# Nanobody mutations against a bacterial cytochrome c domain-containing protein

The target is a cytochrome c domain-containing protein from Bacteria, and the binder is a nanobody; both are numbered sequentially along the chains shown here.

Target sequence: MATAWKVGSDIDAWCTRCKMSLGHTILAMVGGRPVRVRCNTCHGEHNYRGPAGADPRKGSWEPREVRERREAKPSVTSWEALLAGKDLSRARKYSAKETYAAEEVIQHPSFGIGLVQEVRGDKIQVAFKADVKTLVHGK

Starting nanobody sequence: QVQLAESGGGLVQPGGSLRLSCSASGGFSSILLMGWYRQAPGKQRELVASIGLLGGGVTNYADSVKGRFTISRDNVEKRVYLEMNNLKPEDTAVYYCNALTYFGIYWGQGTQVTVSS

Every structure and outcome below is computed, not measured: the binding changes reflect how a structure prediction model rates the interface of each variant.

1. The first candidate carries Phe28Tyr in CDR1 and Leu53Arg in CDR2. It is predicted to be neutral, so the starting design remains the current lead. Residue 28 has no lasting contact with the target as either phenylalanine or tyrosine. At position 53, the leucine's backbone hydrogen-bonds to the target's Glu80. The arginine loses that bond and makes only light contacts with the target's Asp12, Leu22 and Gly23. Attraction between arginine and the acidic Asp12 may offset part of the loss, though the contacts alone don't settle it.

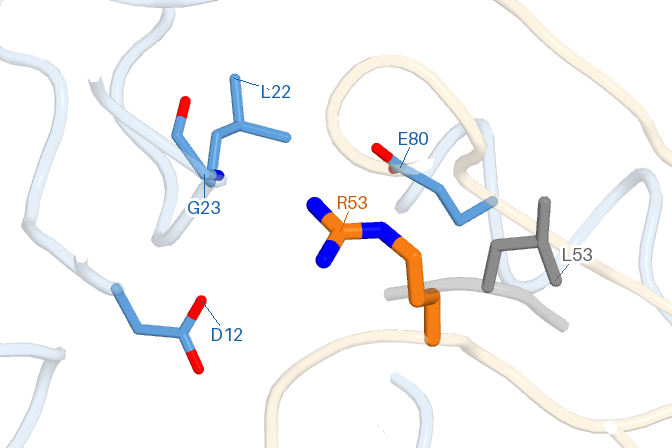
Leu53Arg near the target's Asp12, Leu22, Gly23 and Glu80, with the old side chain in gray, the new one in orange and the target's residues in blue. Throughout, dashed lines are the polar contacts of just the one model drawn; the text follows the consensus of the predictions, so the two can differ.

2. The next candidate combines Leu33Phe in CDR1 with Tyr102Arg and Ile105Thr in CDR3. It is predicted to destabilize the complex severely, and the starting design stays in the lead. Before the change, Leu33 rests against the target's Ala84, Tyr102 pairs backbone to backbone with Ile113 and lies against Lys129, and Ile105 sits against Leu88 and Ile113. In the variant, the model finds no reliable placement for any of the three new residues. Threonine is smaller and more polar than isoleucine, which may weaken the contact with two greasy target residues, but the three mutations can't be separated.

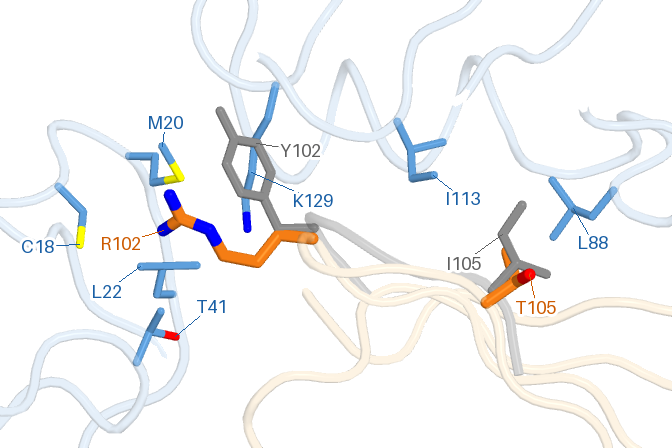
Tyr102Arg and Ile105Thr, with the variant laid onto the earlier design's pose, near the target's Leu88, Ile113 and Lys129.

3. Here Gly55Phe in CDR2 is paired with Tyr102Gln in CDR3. The pair is predicted to boost binding by a large margin and becomes the current lead. Gly55 had only a light contact with the target's Thr77, and Phe55 has no lasting contact at all. Gln102 keeps what Tyr102 had: the backbone pairing with Ile113 and the contact with Lys129. Nearby, the binder's Leu100 adds a contact with the target's Leu88. These small differences don't explain so large a gain, and neither mutation can be given the credit.

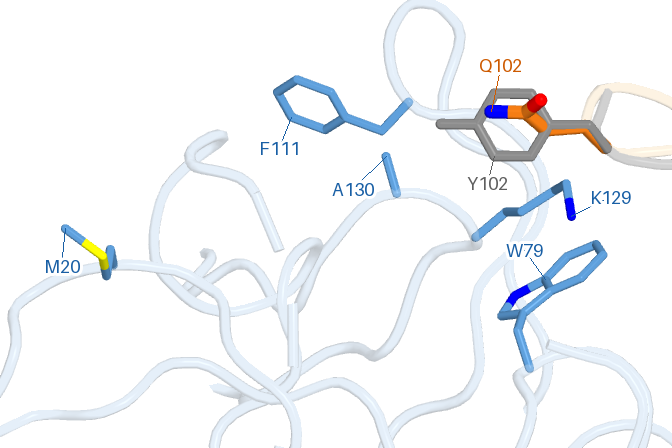
Tyr102Gln near the target's Met20, Trp79, Phe111, Lys129 and Ala130.

4. This candidate has Phe55Gly in CDR2, with Thr101Glu and Gln102Tyr in CDR3. It is expected to hurt, and the lead is unchanged. Gly55 gains a backbone hydrogen bond to the target's Asp12, and Tyr102 adds Met20 to the contacts that Gln102 made. Glu101 keeps a light contact with Ile113 but loses the one Thr101 had with Trp79. The binding pose also shifts, and the binder's Leu32 no longer reaches Glu80. Two of the mutations restore the starting residues at 55 and 102, so a decline agrees with the previous comparison, though the share due to Glu101 is unknown.

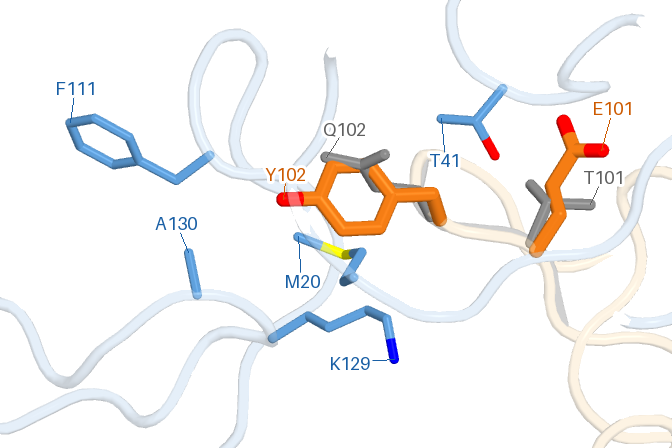
Thr101Glu and Gln102Tyr, with the old binder laid onto the new pose, near the target's Met20, Phe111 and Lys129.

5. Leu54Phe in CDR2 now joins Gln102Arg and Gly104Leu in CDR3. Together they are predicted to be neutral, and the lead is kept. Leu54 had no lasting contact, while Phe54 lies against the target's Glu80. Arg102 retains both the backbone pairing with Ile113 and the contact with Lys129, and Leu104 has the same light contacts with Gln107 and Ile113 that Gly104 had. Position 102 may tolerate different side chains because its hydrogen bonding to Ile113 runs through the backbone.

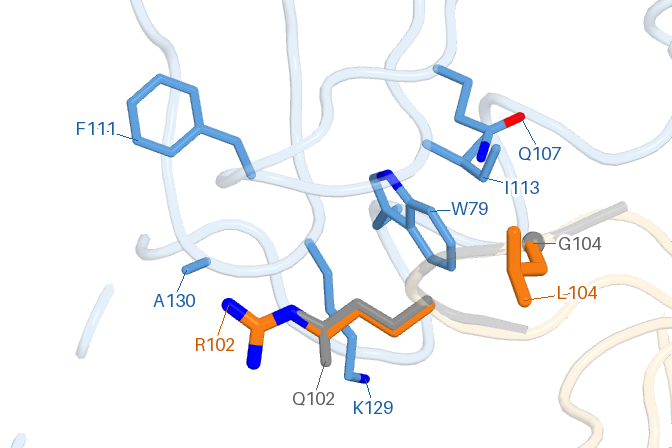
Gln102Arg and Gly104Leu, with the old binder laid onto the new pose, near the target's Gln107, Ile113 and Lys129.

6. Three neighbouring CDR3 residues change in this candidate: Leu100Ile, Phe103Thr and Gly104Phe. The set is predicted to bind much worse, and it is not carried forward. Leu100 touches the target's Trp79, Leu83, Leu88 and Ile113; Ile100 holds on to Trp79 alone. Thr103 keeps the backbone hydrogen bond to Gln107 and the contact with Gly112 but loses Phe111. Phe104 gains nothing over the light contacts of Gly104. The likely cause is lost hydrophobic contact, though its split among the mutations is unclear.

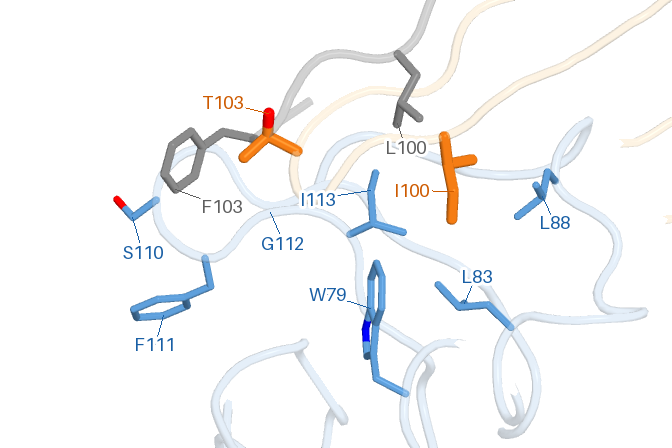
Leu100Ile and Phe103Thr near the target's Trp79, Leu83, Leu88, Phe111 and Ile113.

7. Leu32Tyr in CDR1 and Gly104Asn in CDR3 make up the next candidate. It is predicted to stabilize the complex and becomes the current lead. Tyr32 touches the same target residues as Leu32 did: Trp79, Glu80 and Lys129. Asn104 turns a light contact with the target's Gln107 into a hydrogen bond, and the binder's Trp107 gains a contact with Leu88. Asparagine and glutamine are both polar and pair readily, which may contribute, but the two mutations arrive together.

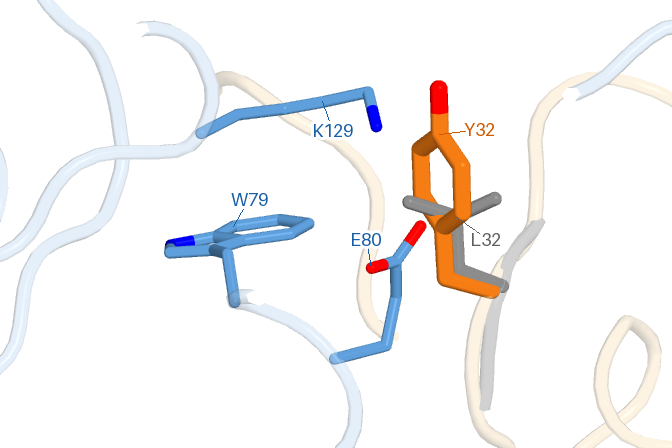
Leu32Tyr, with the old binder laid onto the new pose, near the target's Trp79, Glu80 and Lys129.

8. Two CDR1 mutations follow, Tyr32Phe and Leu33Val. The result is predicted to be neutral, so the lead stands. Phe32 keeps contact with Trp79, Glu80 and Lys129, and Val33 still rests against Ala84, while the binder's Trp107 loses Leu88. Phenylalanine lacks tyrosine's hydroxyl but keeps the aromatic ring, which may be the part that matters here.

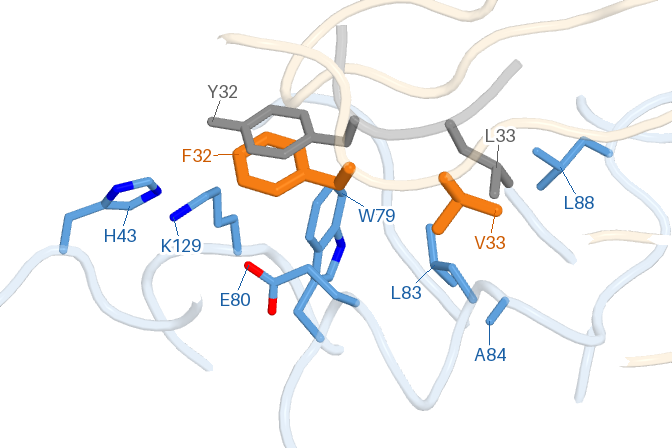
Tyr32Phe and Leu33Val near the target's Trp79, Glu80, Ala84 and Lys129.

9. The candidate with Tyr32Trp in CDR1, Phe55Leu in CDR2 and Asn104Arg in CDR3 is predicted to diminish binding strongly. The lead does not change. Trp32 keeps Trp79 and Lys129 but loses Glu80, and Leu55 gives up the light contacts Phe55 had with Leu22 and Glu80. Arg104 no longer hydrogen-bonds to the target's Gln107, leaving only light contacts there and with Ile113. The pose shifts, and the binder's Leu100 and Trp107 both come away from Leu88. Loss of the polar pairing at 104 may contribute, but no single mutation can be blamed.

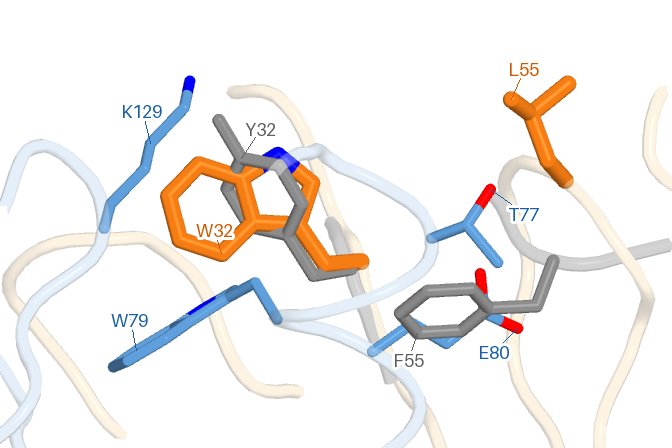
Tyr32Trp and Phe55Leu, with the old binder laid onto the new pose, near the target's Thr77, Trp79, Glu80 and Lys129.

10. Thr101Phe and Phe103Val both fall in CDR3. They are predicted to be strongly deleterious, and the lead is retained. Phe101 loses the light contacts Thr101 made with Trp79 and Ile113. Val103 gives up the backbone hydrogen bond to Gln107 and the contact with Phe111; it keeps Gly112, reaches Lys129 and takes over the backbone pairing with Ile113 that Gln102 had. In the shifted pose, Leu100 loses Leu83 and Leu88, while Tyr32 gains a hydrogen bond to Lys129. Valine is much smaller than phenylalanine and may fill this part of the interface poorly.

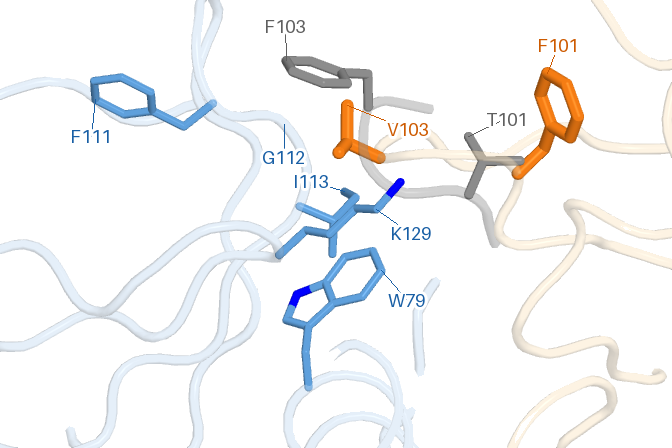
Thr101Phe and Phe103Val, with the old binder laid onto the new pose, near the target's Trp79, Phe111, Gly112, Ile113 and Lys129.

11. With Leu33Met in CDR1 and Ser50Arg in CDR2, the complex is predicted to bind worse, and the lead holds. Met33 touches Glu80 and Leu83 as well as Ala84. Ser50 had only a light contact with Gly85, whereas Arg50's side chain hydrogen-bonds to the backbone of Leu83 and Lys86 and lies against Leu88. Yet the pose shifts, Asn60 loses Gly85 and the binder's Trp107 loses Leu88. The bulk of arginine may disturb those neighbours, offsetting its new bonds.

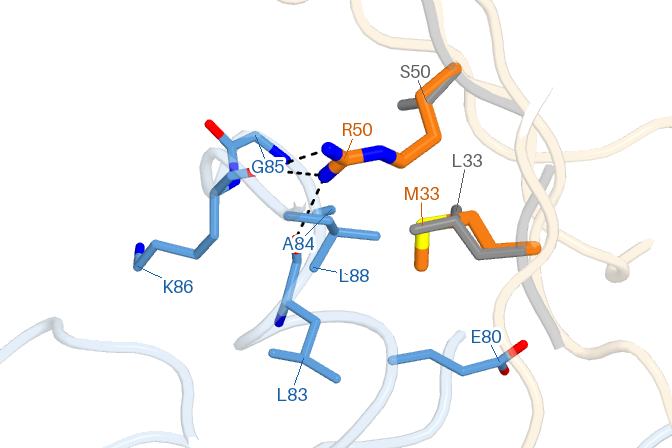
Leu33Met and Ser50Arg, with the old binder laid onto the new pose, near the target's Leu83, Ala84, Lys86 and Leu88.

12. Leu33Met returns, this time with Leu54Ile in CDR2. This candidate is predicted to be neutral, and the lead remains. Met33 touches Leu83, Ala84 and Leu88, where Leu33 had only Ala84. Ile54 has light contacts with Asp12 and Leu22, in place of those Leu54 made with Met20, Leu22, Thr41 and Glu80. Both mutations exchange one nonpolar side chain for another of similar size, which may be why little changes.

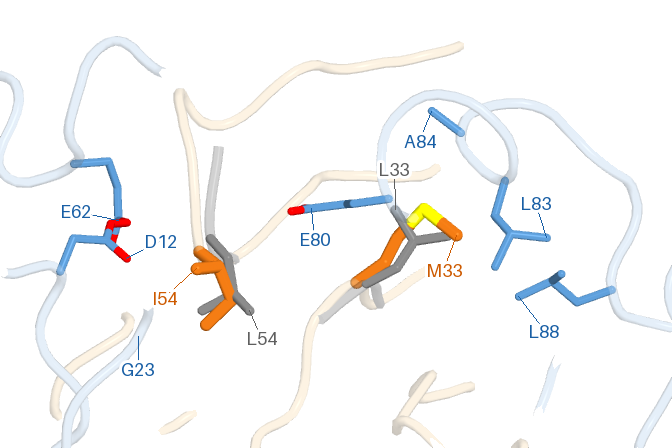
Leu33Met and Leu54Ile, with the old binder laid onto the new pose, near the target's Asp12, Glu80, Leu83, Ala84 and Leu88.

13. Ser50Asp in CDR2 and Leu100Phe in CDR3 are tried together. They are expected to hurt badly, and the lead stays put. Asp50 lies against Ala84, and its side chain hydrogen-bonds to the backbone of Gly85. Phe100 keeps all four of Leu100's partners: Trp79, Leu83, Leu88 and Ile113. The only listed loss is the binder's Trp107 from Leu88, too little to explain the size of the drop. One possibility is that the charge on Asp50 costs more to bury than its new bond returns.

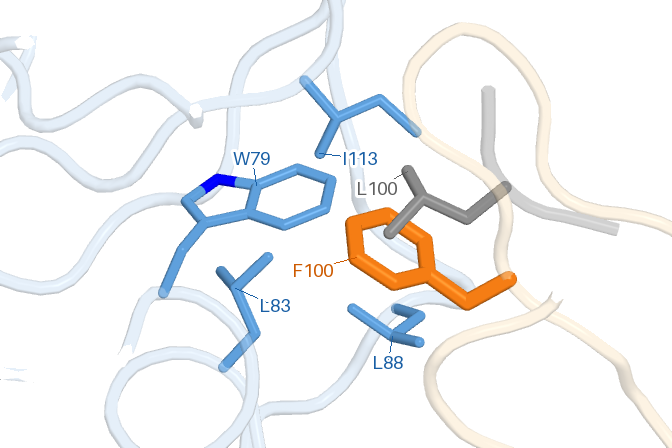
Leu100Phe near the target's Trp79, Leu83, Leu88 and Ile113.

14. This candidate pairs Leu33Lys in CDR1 with Leu54Trp in CDR2. It is predicted to destabilize the complex, leaving the lead in place. Lys33's side chain hydrogen-bonds to the backbone of Leu83 and lies against Leu88, but Ala84 is lost. Trp54 has just a light contact with Glu80. Elsewhere, Phe55 gains Val76, while Tyr37 loses its hydrogen bond to the backbone of Lys86. Placing a charged lysine among nonpolar target residues may be costly, although Trp54 could also share the blame.

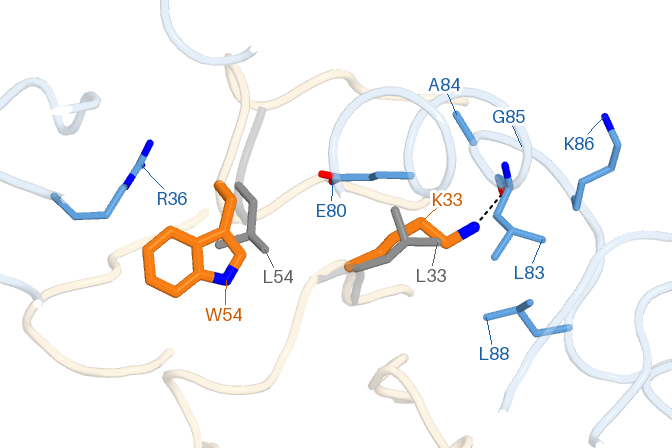
Leu33Lys and Leu54Trp, with the old binder laid onto the new pose, near the target's Glu80, Leu83, Ala84 and Leu88.

15. Tyr32Phe in CDR1 is combined with Phe55Tyr in CDR2. The prediction is neutral, and the lead is unchanged. Phe32 touches Val76, Trp79 and Lys129, giving up Glu80, and Tyr55 now lies against Thr77. Ser50 gains a hydrogen bond to the backbone of Ala84, while the binder's Trp107 loses Leu88. Both positions keep an aromatic ring, which may explain the small effect.

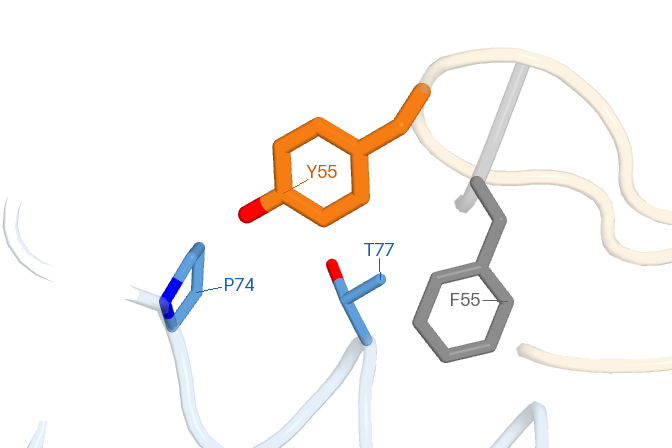
Phe55Tyr, with the old binder laid onto the new pose, near the target's Pro74 and Thr77.

16. Three CDR2 mutations, Leu53Arg, Leu54Ser and Val58Ile, come together here. They are predicted to be beneficial, and this candidate becomes the current lead. Leu53 and Leu54 had only light contacts in the previous lead. Now Arg53 forms a backbone hydrogen bond to Glu80, and Ser54 hydrogen-bonds to the same residue through its side chain. Residue 58 has no lasting contact before or after. Leu33 gains Glu80 as Tyr32 loses it. Small, polar serine may suit the acidic Glu80 better than leucine does, but the mutations are not tested separately.

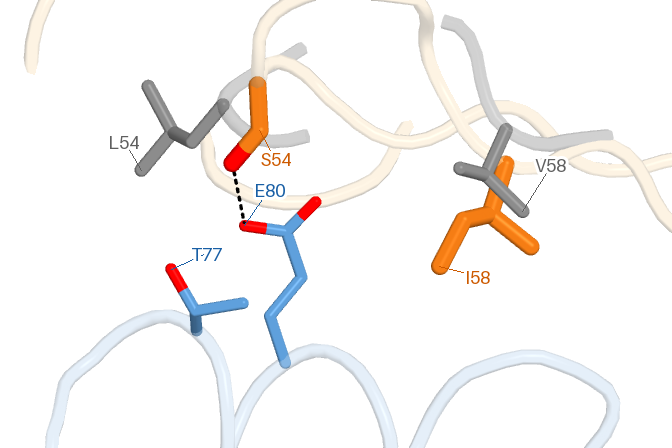
Leu54Ser and Val58Ile, with the old binder laid onto the new pose, near the target's Thr77 and Glu80.

That last candidate is the best overall, and it is predicted to bind far better than the starting design. It differs from the start by Leu32Tyr, Leu53Arg, Leu54Ser, Gly55Phe, Val58Ile, Tyr102Gln and Gly104Asn.

Final nanobody sequence: QVQLAESGGGLVQPGGSLRLSCSASGGFSSIYLMGWYRQAPGKQRELVASIGRSFGGITNYADSVKGRFTISRDNVEKRVYLEMNNLKPEDTAVYYCNALTQFNIYWGQGTQVTVSS

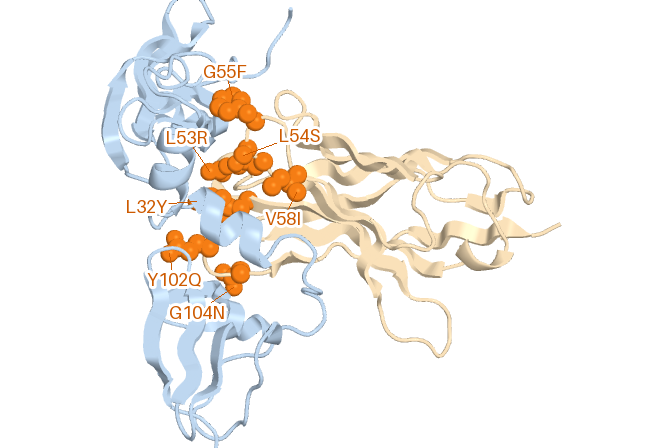
The whole final complex, with the target in pale blue, the binder in pale orange and the side chains that differ from the start shown as orange spheres.

## What this target wants from a binder

The predictions favor a hydrophobic CDR3 core. Leu100 meets Trp79, Leu83, Leu88 and Ile113, and Phe103 meets Phe111 and Gly112. Every candidate that changes either residue fares much worse, always alongside another mutation. Ile105 also belongs to this nonpolar surface, though its one replacement comes in a failed trio. Position 102 depends largely on its backbone pairing with Ile113, and glutamine serves well there. At 104, asparagine can hydrogen-bond to Gln107; phenylalanine and arginine appear only in poor combinations.

In CDR1, position 32 favors an aromatic side chain against Trp79 and Lys129. Tyrosine and phenylalanine look interchangeable, while tryptophan appears only in a poor trio. Position 33 accepts leucine, valine or methionine near Ala84, but lysine is a doubtful choice.

In CDR2, small Ser50 looks safest, since both charged replacements occur in losing pairs. Residues 53 and 54 can engage Glu80 through hydrogen bonds, and an aromatic residue at 55 appears favorable even though its contacts are weak. The main things to avoid are trimming the CDR3 core and placing charge at 33 or 50, where a new hydrogen bond doesn't guarantee a better predicted interface.